# Tuning an antibody Fv against a CooT family nickel-binding protein

The target is a CooT family nickel-binding protein from Thermoplasmata: MCEFTVYVDGHEDSDIVATSVIKTVVKPDCIVLMNTAGKVVKVPNARITKVDTIMTELILETCEA

The starting Fv has a heavy chain (HC) and a light chain (LC): VH: QVQLVQSGAEVKKPGSSVKVSCKASGGSISELIISWVRQAPGQGLEWMGWIFPGNWLKNYAQKFQGRVIITADESSNTAYMELNSLKSEDTAVYYCAKNATEYDPGVIIIYIGRLDIWGQGTMVTVSS VL: DIVLTQTPLSLPVSLGDQASISCRSSQSVLYSNGYSYLHWYLQKPGQSPKLLIYKTSDRASGVPDRFSGSGSGTDFTLKISRVEAEDLGVYFCSQDSYTAPSTFGAGTKLELK

Structure prediction before any mutation:
Amino acid sequence: MCEFTVYVDGHEDSDIVATSVIKTVVKPDCIVLMNTAGKVVKVPNARITKVDTIMTELILETCEA
Amino acid sequence: QVQLVQSGAEVKKPGSSVKVSCKASGGSISELIISWVRQAPGQGLEWMGWIFPGNWLKNYAQKFQGRVIITADESSNTAYMELNSLKSEDTAVYYCAKNATEYDPGVIIIYIGRLDIWGQGTMVTVSS
Amino acid sequence: DIVLTQTPLSLPVSLGDQASISCRSSQSVLYSNGYSYLHWYLQKPGQSPKLLIYKTSDRASGVPDRFSGSGSGTDFTLKISRVEAEDLGVYFCSQDSYTAPSTFGAGTKLELK
């Protein structure tokens, strides 16, 4: 099972919004994340810009309204 | 305000299945995480699983994996919990409850679930 | 899994007494945002549980200020400053940390002497 670290608007530790992520749902207006413990995090106004399956990282970018 | 109303009590035989409904009002079930929790007579609370219908997500407690099926029907605004292969130890009151949302500073909405709205409970009795 | 241990399991009181209920977590329930996701529910006889305190110390809507919660990391306390008849029932702590599935304590029955 691949467990992803998810970053928003950067790639520093301070940009981490979720860890141990095993499911990602892409919606037009948000990204929804679920971790190994069944906990859910929603990132509004964001899109996926990078998926790295070797480093198990997901990079998101927010859009201004 | 969201309210949750559950289906009525059921008496079942061992080996059968039960399907309990949980109808939401005051909000769309698509925007809610609905958890299922049971309580055997004189016992504590036991988390079973949850569904987030608008995002096609669900999760089951490991103890119930393979026996529980949690679904939702957005057109009737109703969540369902089906428990298969019933045994006498499955005799309990089954609750649905809404997870509360939590905002972290910035743009992130966190669904770390305290259960802020509960249904009235559904007694399921499994006996020969 | 995170085990929550409540003490005492039964707490006999007289009306007007102060009551104190403990919940100890086998692991920290502190989240990176600084909150400990430890909650308290009250289940009155014949009723469903109701949220009383969340995130250690925040009172749910309509909960009187005689209820207070405190604690850190692994050790948590619910206090009732003056017990009233409507406060009788079973108190459950629960945790909903990011790192582990949600769990409940076994409950503490608050009852008249």
């Amino acid at each position: 099972m691949c467990e992803f670290t998810v970053y928003v608007d950067g790639h520093e530790d301070s940009d981490i919004v979720a860890t141990s992520v095993i499911k990602t749902v892409v919606k037009p207006d948000c990204i929804v994340l679920m971790n190994t413990a069944g906990k859910v995090v929603k990132v509004p106004n964001a899109r996926i810009t990078k998926v790295d399956t070797i480093m198990t990282e997901l990079i998101l970018e927010t859009c201004e309204a | 305000q969201v309210q949750l109303v559950q289906s009525g009590a059921e008496v079942k035989k061992p080996g059968s299945s039960v399907k309990v409904s949980c109808k939401a009002s005051g909000g769309s079930i698509s925007e809610l995480i609905i958890s299922w929790v049971r309580q055997a007579p004189g016992q504590g609370l036991e988390w079973m699983g949850w569904i987030f219908p608008g995002n096609w997500l669900k999760n089951y407690a490991q103890k119930f994996q393979g026996r529980v099926i949690i679904t939702a029907d957005e057109s009737s605004n109703t969540a369902y919990m089906e428990l298969n292969s019933l045994k006498s130890e499955d005799t309990a009151v089954y609750y649905c409850a809404k997870n509360a949302t939590e905002y972290d500073p910035g743009v992130i909405i966190i669904y770390i679930g305290r259960l802020d709205i509960w249904g009235q409970g559904t007694m399921v009795t499994v006996s020969s | 899994d995170i085990v929550l241990t409540q003490t005492p399991l039964s707490l006999p009181v007289s009306l007007g007494d102060q009551a104190s209920i403990s919940c100890r977590s086998s692991q920290s329930v502190l989240y990176s945002n600084g909150y400990s996701y430890l909650h308290w529910y009250l289940q009155k006889p014949g009723q469903s549980p109701k949220l009383l305190i969340y995130k250690t110390s925040d009172r749910a809507s309509g909960v009187p200020d005689r209820f207070s919660g405190s604690g850190s990391g692994t050790d948590f306390t619910l206090k009732i400053s003056r017990v009233e008849a409507e406060d009788l029932g079973v108190y459950f702590c629960s945790q909903d940390s990011y790192t582990a599935p949600s769990t409940f304590g076994a409950g503490t029955k608050l009852e008249l002497k």

Numbering is sequential along each chain, and residues without a chain label belong to the target. All structures and binding changes here are computed, not measured.

The site lies mainly on the target's strands. HC I33, W50 and F52 gather around V40, while HC I109 and Y111 form backbone hydrogen bonds with K42 and V40. CDR-L3 meets T19, N35 and K39. The starting design is the first lead.

## Trial 1. CDR-H2

HC W50->M is predicted to leave affinity about unchanged. The tryptophan covers M34, G38 and V40 and hydrogen-bonds to the G38 backbone, whereas methionine only grazes them. New contacts from HC L57 and N59 may compensate. The change is not kept.

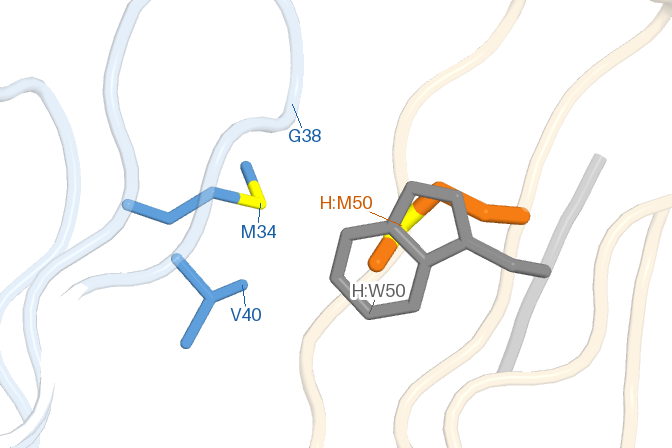
HC W50->M beside M34, G38 and V40, with the old side chain gray, the new one orange and target residues blue. These views use one predicted model apiece and draw its polar contacts as dashes; only those that persist from model to model count as bonds in the text.

## Trial 2. CDR-H2 and CDR-H3

Compared with the current lead, HC F52->R/I108->Q/I109->D is predicted to reduce affinity sharply. The original side chains rest against V40, V17, K42 and P44, but the variant cannot be placed reliably. Polar groups probably suit this largely nonpolar surface poorly, though no single change can be blamed.

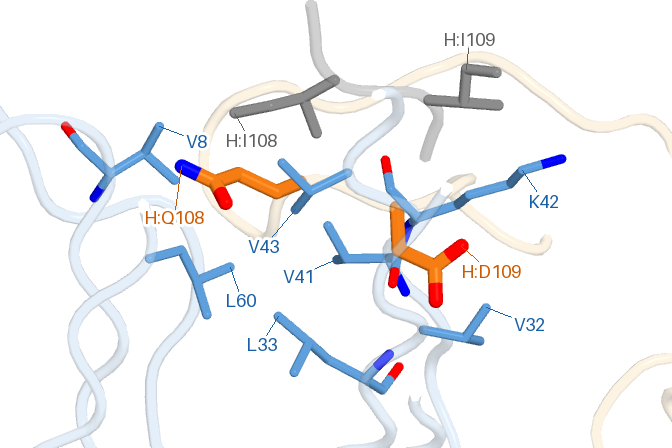
HC I108->Q/I109->D near V41, K42 and V43, with the variant laid onto the earlier pose.

## Trial 3. CDR-H2

HC F52->V is unfavorable for predicted binding. Valine scarcely reaches V40, and the HC G54 backbone bond to K27 and the HC N55 contact with V32 disappear. The larger ring seems to help seat the loop.

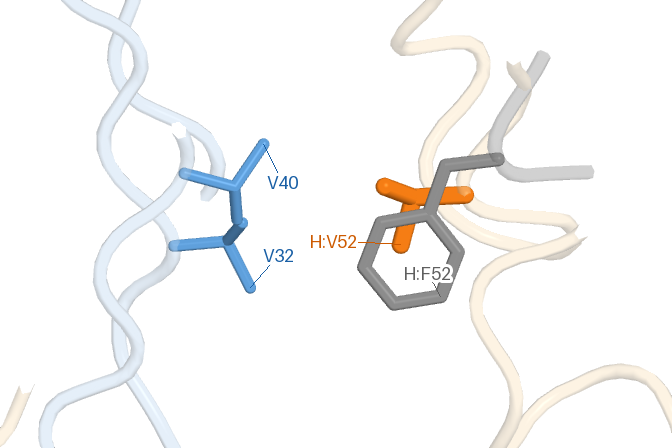
HC F52->V beside V32 and V40.

## Trial 4. CDR-L3

LC T99->D raises predicted affinity and gives a new lead. Both residues merely brush A37, so direct contacts do not explain the gain. A negative charge may suit the neighborhood of K39.

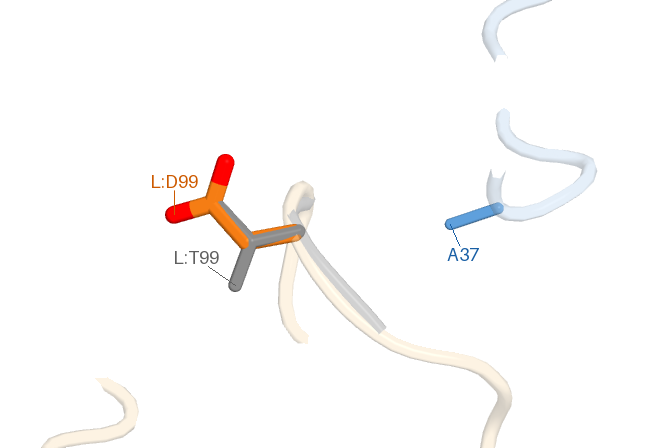
LC T99->D beside A37.

## Trial 5. CDR-H2, CDR-L2 and CDR-L3

HC N55->L with LC S57->T/S97->N is expected to reduce affinity. The leucine adds contact with K27, LC 57 stays off the target, and LC 97 keeps its backbone bond to K39. CDR-H3 gains backbone bonds, but HC I33 and F52 leave V40, and HC G54 releases K27.

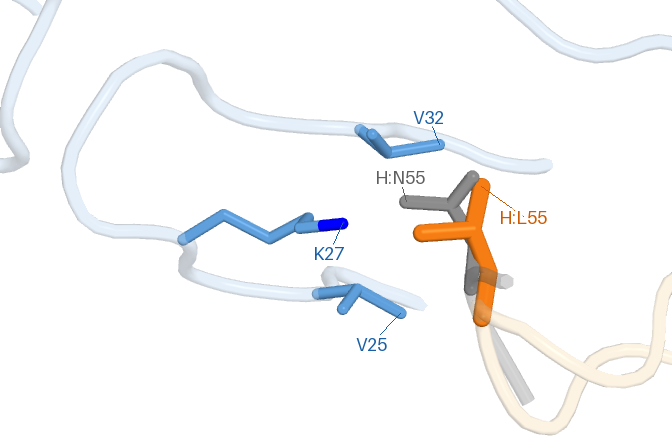
HC N55->L beside V25, K27 and V32.

## Trial 6. CDR-H3 and CDR-L3

HC I108->W/Y111->V with LC D99->M is unfavorable in the model. Tryptophan extends beyond V17 to V8, V43 and P44, and methionine reaches S20. However, HC 111 loses its hold on V40 and K42, and the backbone bond to K42 shifts from HC 109 to 108. The added contacts apparently fail to offset this rearrangement.

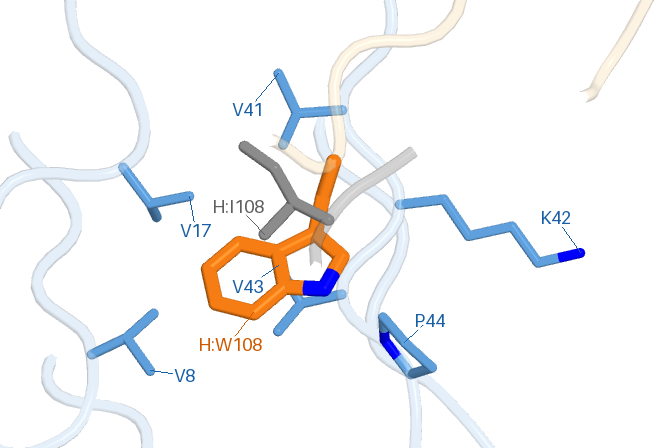
HC I108->W among V8, V17, V43 and P44.

## Trial 7. CDR-H2

HC N55->L alone lowers predicted affinity. As in trial 5, leucine touches K27 as well as V32, while the HC G54 bond and the HC I33 and F52 contacts with V40 vanish. In this background, asparagine seems to support a better fit.

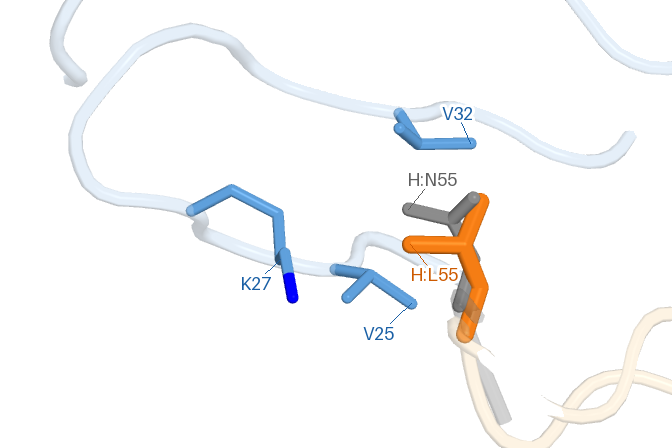
HC N55->L beside V25, K27 and V32.

## Trial 8. CDR-L3

Relative to the current lead, LC S97->N is predicted to reduce affinity. Its backbone bond to K39 survives, but neighboring LC D96 loses a salt bridge to that lysine. The larger side chain may disturb the loop. Two of trial 5's changes thus each carry a predicted cost.

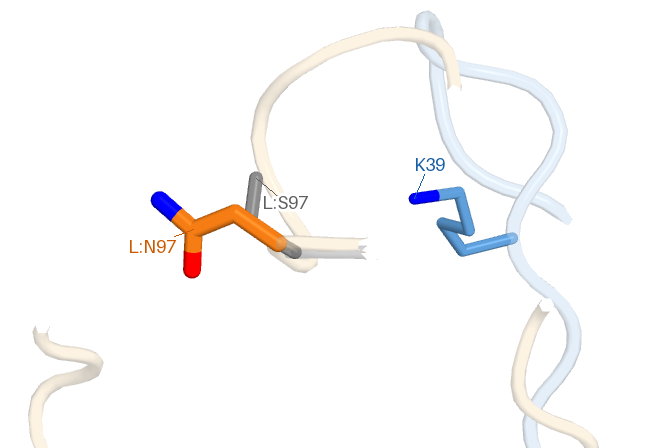
LC S97->N beside K39.

## Trial 9. CDR-H3 and CDR-L1

HC G106->R with LC N33->R/G34->F is strongly favorable for predicted binding and becomes the current lead. None of the old residues touches the target consistently. Now HC R106 hydrogen-bonds to the S14 and I16 backbones and lies against D15. LC R33 forms a salt bridge and a hydrogen bond with D13 and touches I16, while LC F34 covers I16 through T19. Widening the interface plausibly explains the gain, which belongs to the three changes together.

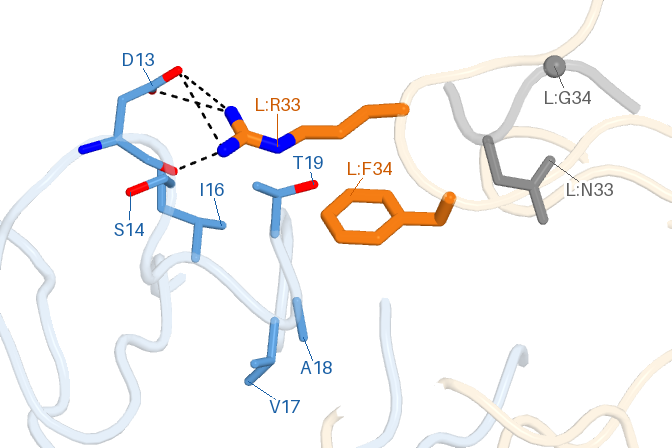
LC N33->R/G34->F near D13 and I16 through T19, with the old binder laid onto the new pose.

## Trial 10. CDR-H2, CDR-L1 and CDR-L3

HC L57->I with LC F34->Y/S102->V greatly lowers predicted affinity. HC 57 gives up close contact with K23, V25 and M34, the tyrosine no longer settles on I16 through T19, and valine cannot replace the serine's hydrogen bond to K39. Shape and polarity may both matter, but the effects are not separated.

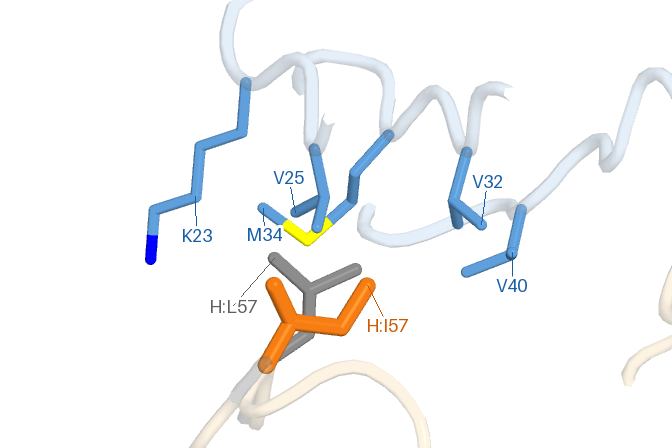
HC L57->I near K23, V25 and M34.

## Trial 11. CDR-H3, CDR-L1 and CDR-L3

HC I110->A with LC F34->I/D96->I is predicted to reduce affinity sharply. LC 34 leaves its patch, and LC 96 forfeits the K39 salt bridge. The backbone bonds to K42 and V40 slip from HC 109 and 111 to HC 108 and 110. Any of these disruptions could contribute.

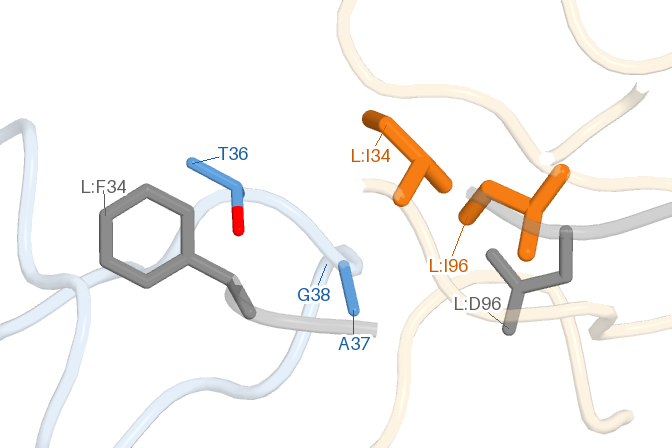
LC F34->I/D96->I with T36, A37 and G38, and the old binder laid onto the new pose.

## Trial 12. CDR-L3

LC Y98->L is strongly unfavorable for predicted binding. The tyrosine lies against T19, N35 and K39 and hydrogen-bonds to the T19 backbone. Leucine keeps the K39 contact and a backbone bond to N35 but loses T19 entirely. The ring's reach and its hydroxyl probably both count.

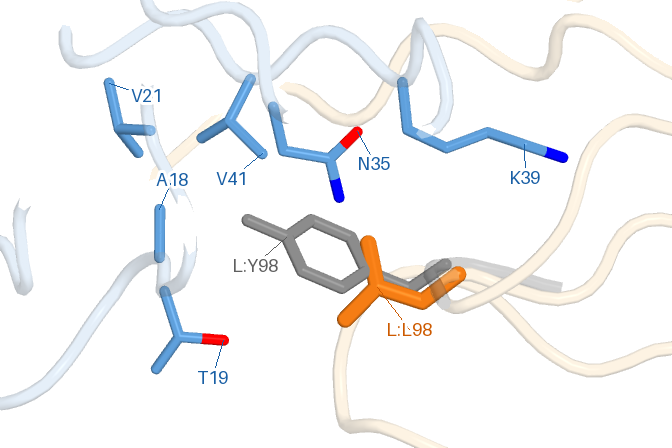
LC Y98->L near T19, N35 and K39.

## Trial 13. CDR-H3

HC I108->W alone leaves predicted affinity about the same and is not kept. Tryptophan retains V17 and adds V41 and V43, while HC N55 loses a hydrogen bond to K27. This nonpolar patch appears to accept bulk without rewarding it, so trial 6's decline may stem from its other changes.

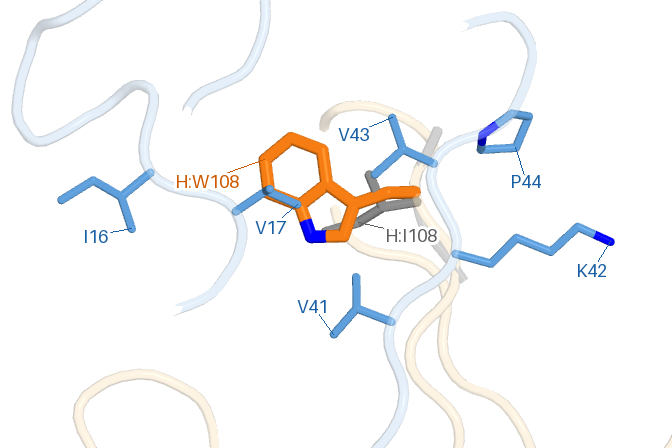
HC I108->W beside V17, V41 and V43.

## Trial 14. CDR-H3

HC V107->G is predicted to enhance affinity and becomes the current lead. Valine only skims K42 and P44, and glycine skims just P44, so the contacts offer no explanation. Glycine's flexibility may ease the loop into place.

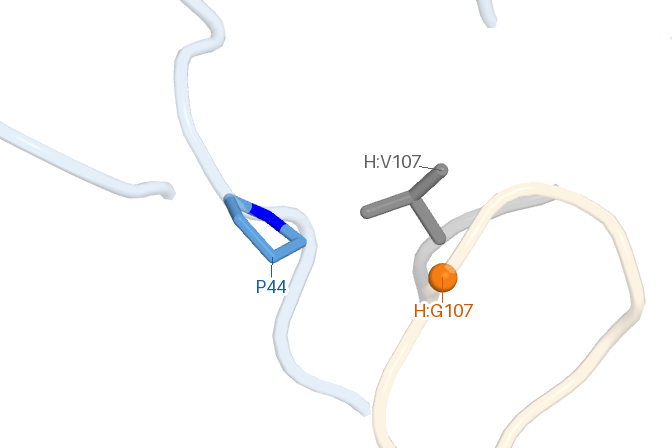
HC V107->G beside P44.

## Trial 15. CDR-H1 and CDR-H2

HC I33->M/N55->L/K58->D is roughly neutral for predicted binding and is not kept. HC 33 still meets V40, HC 55 still meets V32, and HC 58 remains peripheral. HC F52 loses V32 and V40, while HC Y111 gains a hydrogen bond to K42. The cost of leucine in trial 7 may therefore depend on context or be offset here.

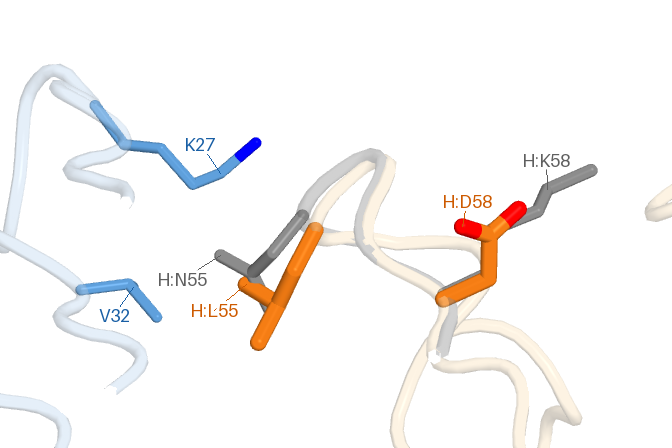
HC N55->L/K58->D near K27 and V32.

## Trial 16. CDR-H1

HC I33->M alone leaves predicted affinity essentially unchanged. Both hydrophobic side chains rest against V40, which suggests some freedom of shape here. The current lead stands.

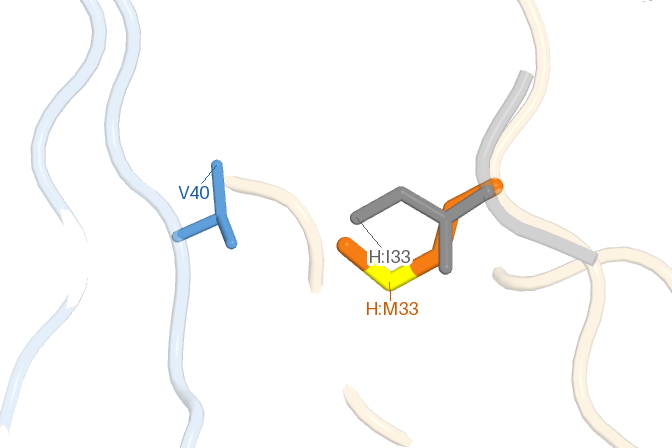
HC I33->M beside V40.

## Trial 17. CDR-L1

LC R33->F is expected to preserve affinity and is not kept. Phenylalanine loses the salt bridge and hydrogen bond to D13 but still touches I16, and HC Y111 gains a bond to K42. The charge pair seems dispensable, perhaps because the I16 contact remains.

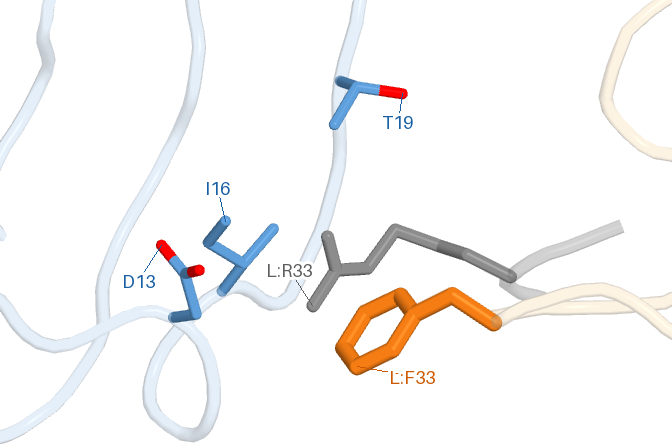
LC R33->F near D13, I16 and T19.

## The resulting design

The best design is the lead from trial 14, carrying HC G106->R/V107->G and LC N33->R/G34->F/T99->D. It has a confidently modeled interface and is predicted to bind far better than the start.

Its sequence is: VH: QVQLVQSGAEVKKPGSSVKVSCKASGGSISELIISWVRQAPGQGLEWMGWIFPGNWLKNYAQKFQGRVIITADESSNTAYMELNSLKSEDTAVYYCAKNATEYDPRGIIIYIGRLDIWGQGTMVTVSS VL: DIVLTQTPLSLPVSLGDQASISCRSSQSVLYSRFYSYLHWYLQKPGQSPKLLIYKTSDRASGVPDRFSGSGSGTDFTLKISRVEAEDLGVYFCSQDSYDAPSTFGAGTKLELK

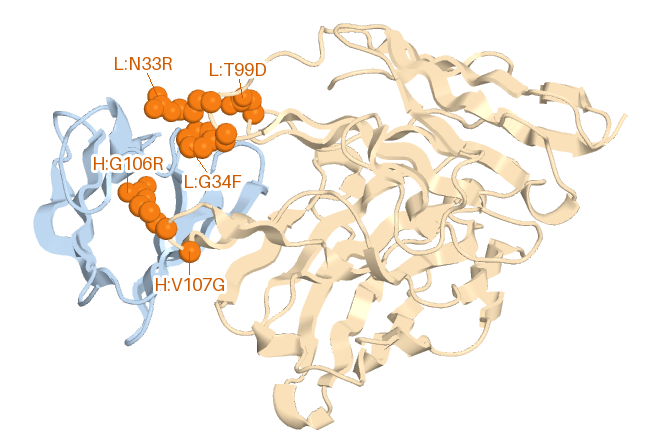
The whole final complex, with the target pale blue, the binder pale orange and side chains that differ from the start as orange spheres.

## What this target wants

The predictions favor hydrophobic cover for V40, V32 and V17, with phenylalanine preferred to valine at HC 52 and backbone bonds from HC 109 and 111 to K42 and V40. Methionine is tolerated at HC 33 or 50, as is tryptophan at HC 108. Glycine is preferred to valine at HC 107.

On the light chain, they favor tyrosine at LC 98 reaching T19 and small polar or acidic residues near K39: LC D96, S97, D99 and S102. They also favor extending onto D13 through T19, with arginine or phenylalanine at LC 33 and phenylalanine at LC 34, although LC 34 is never varied alone.

They argue against making the hydrophobic contacts polar all at once, shrinking HC F52 or LC Y98, and putting asparagine at LC 97. Leucine at HC 55 brings no predicted benefit and can unsettle the contacts around V40.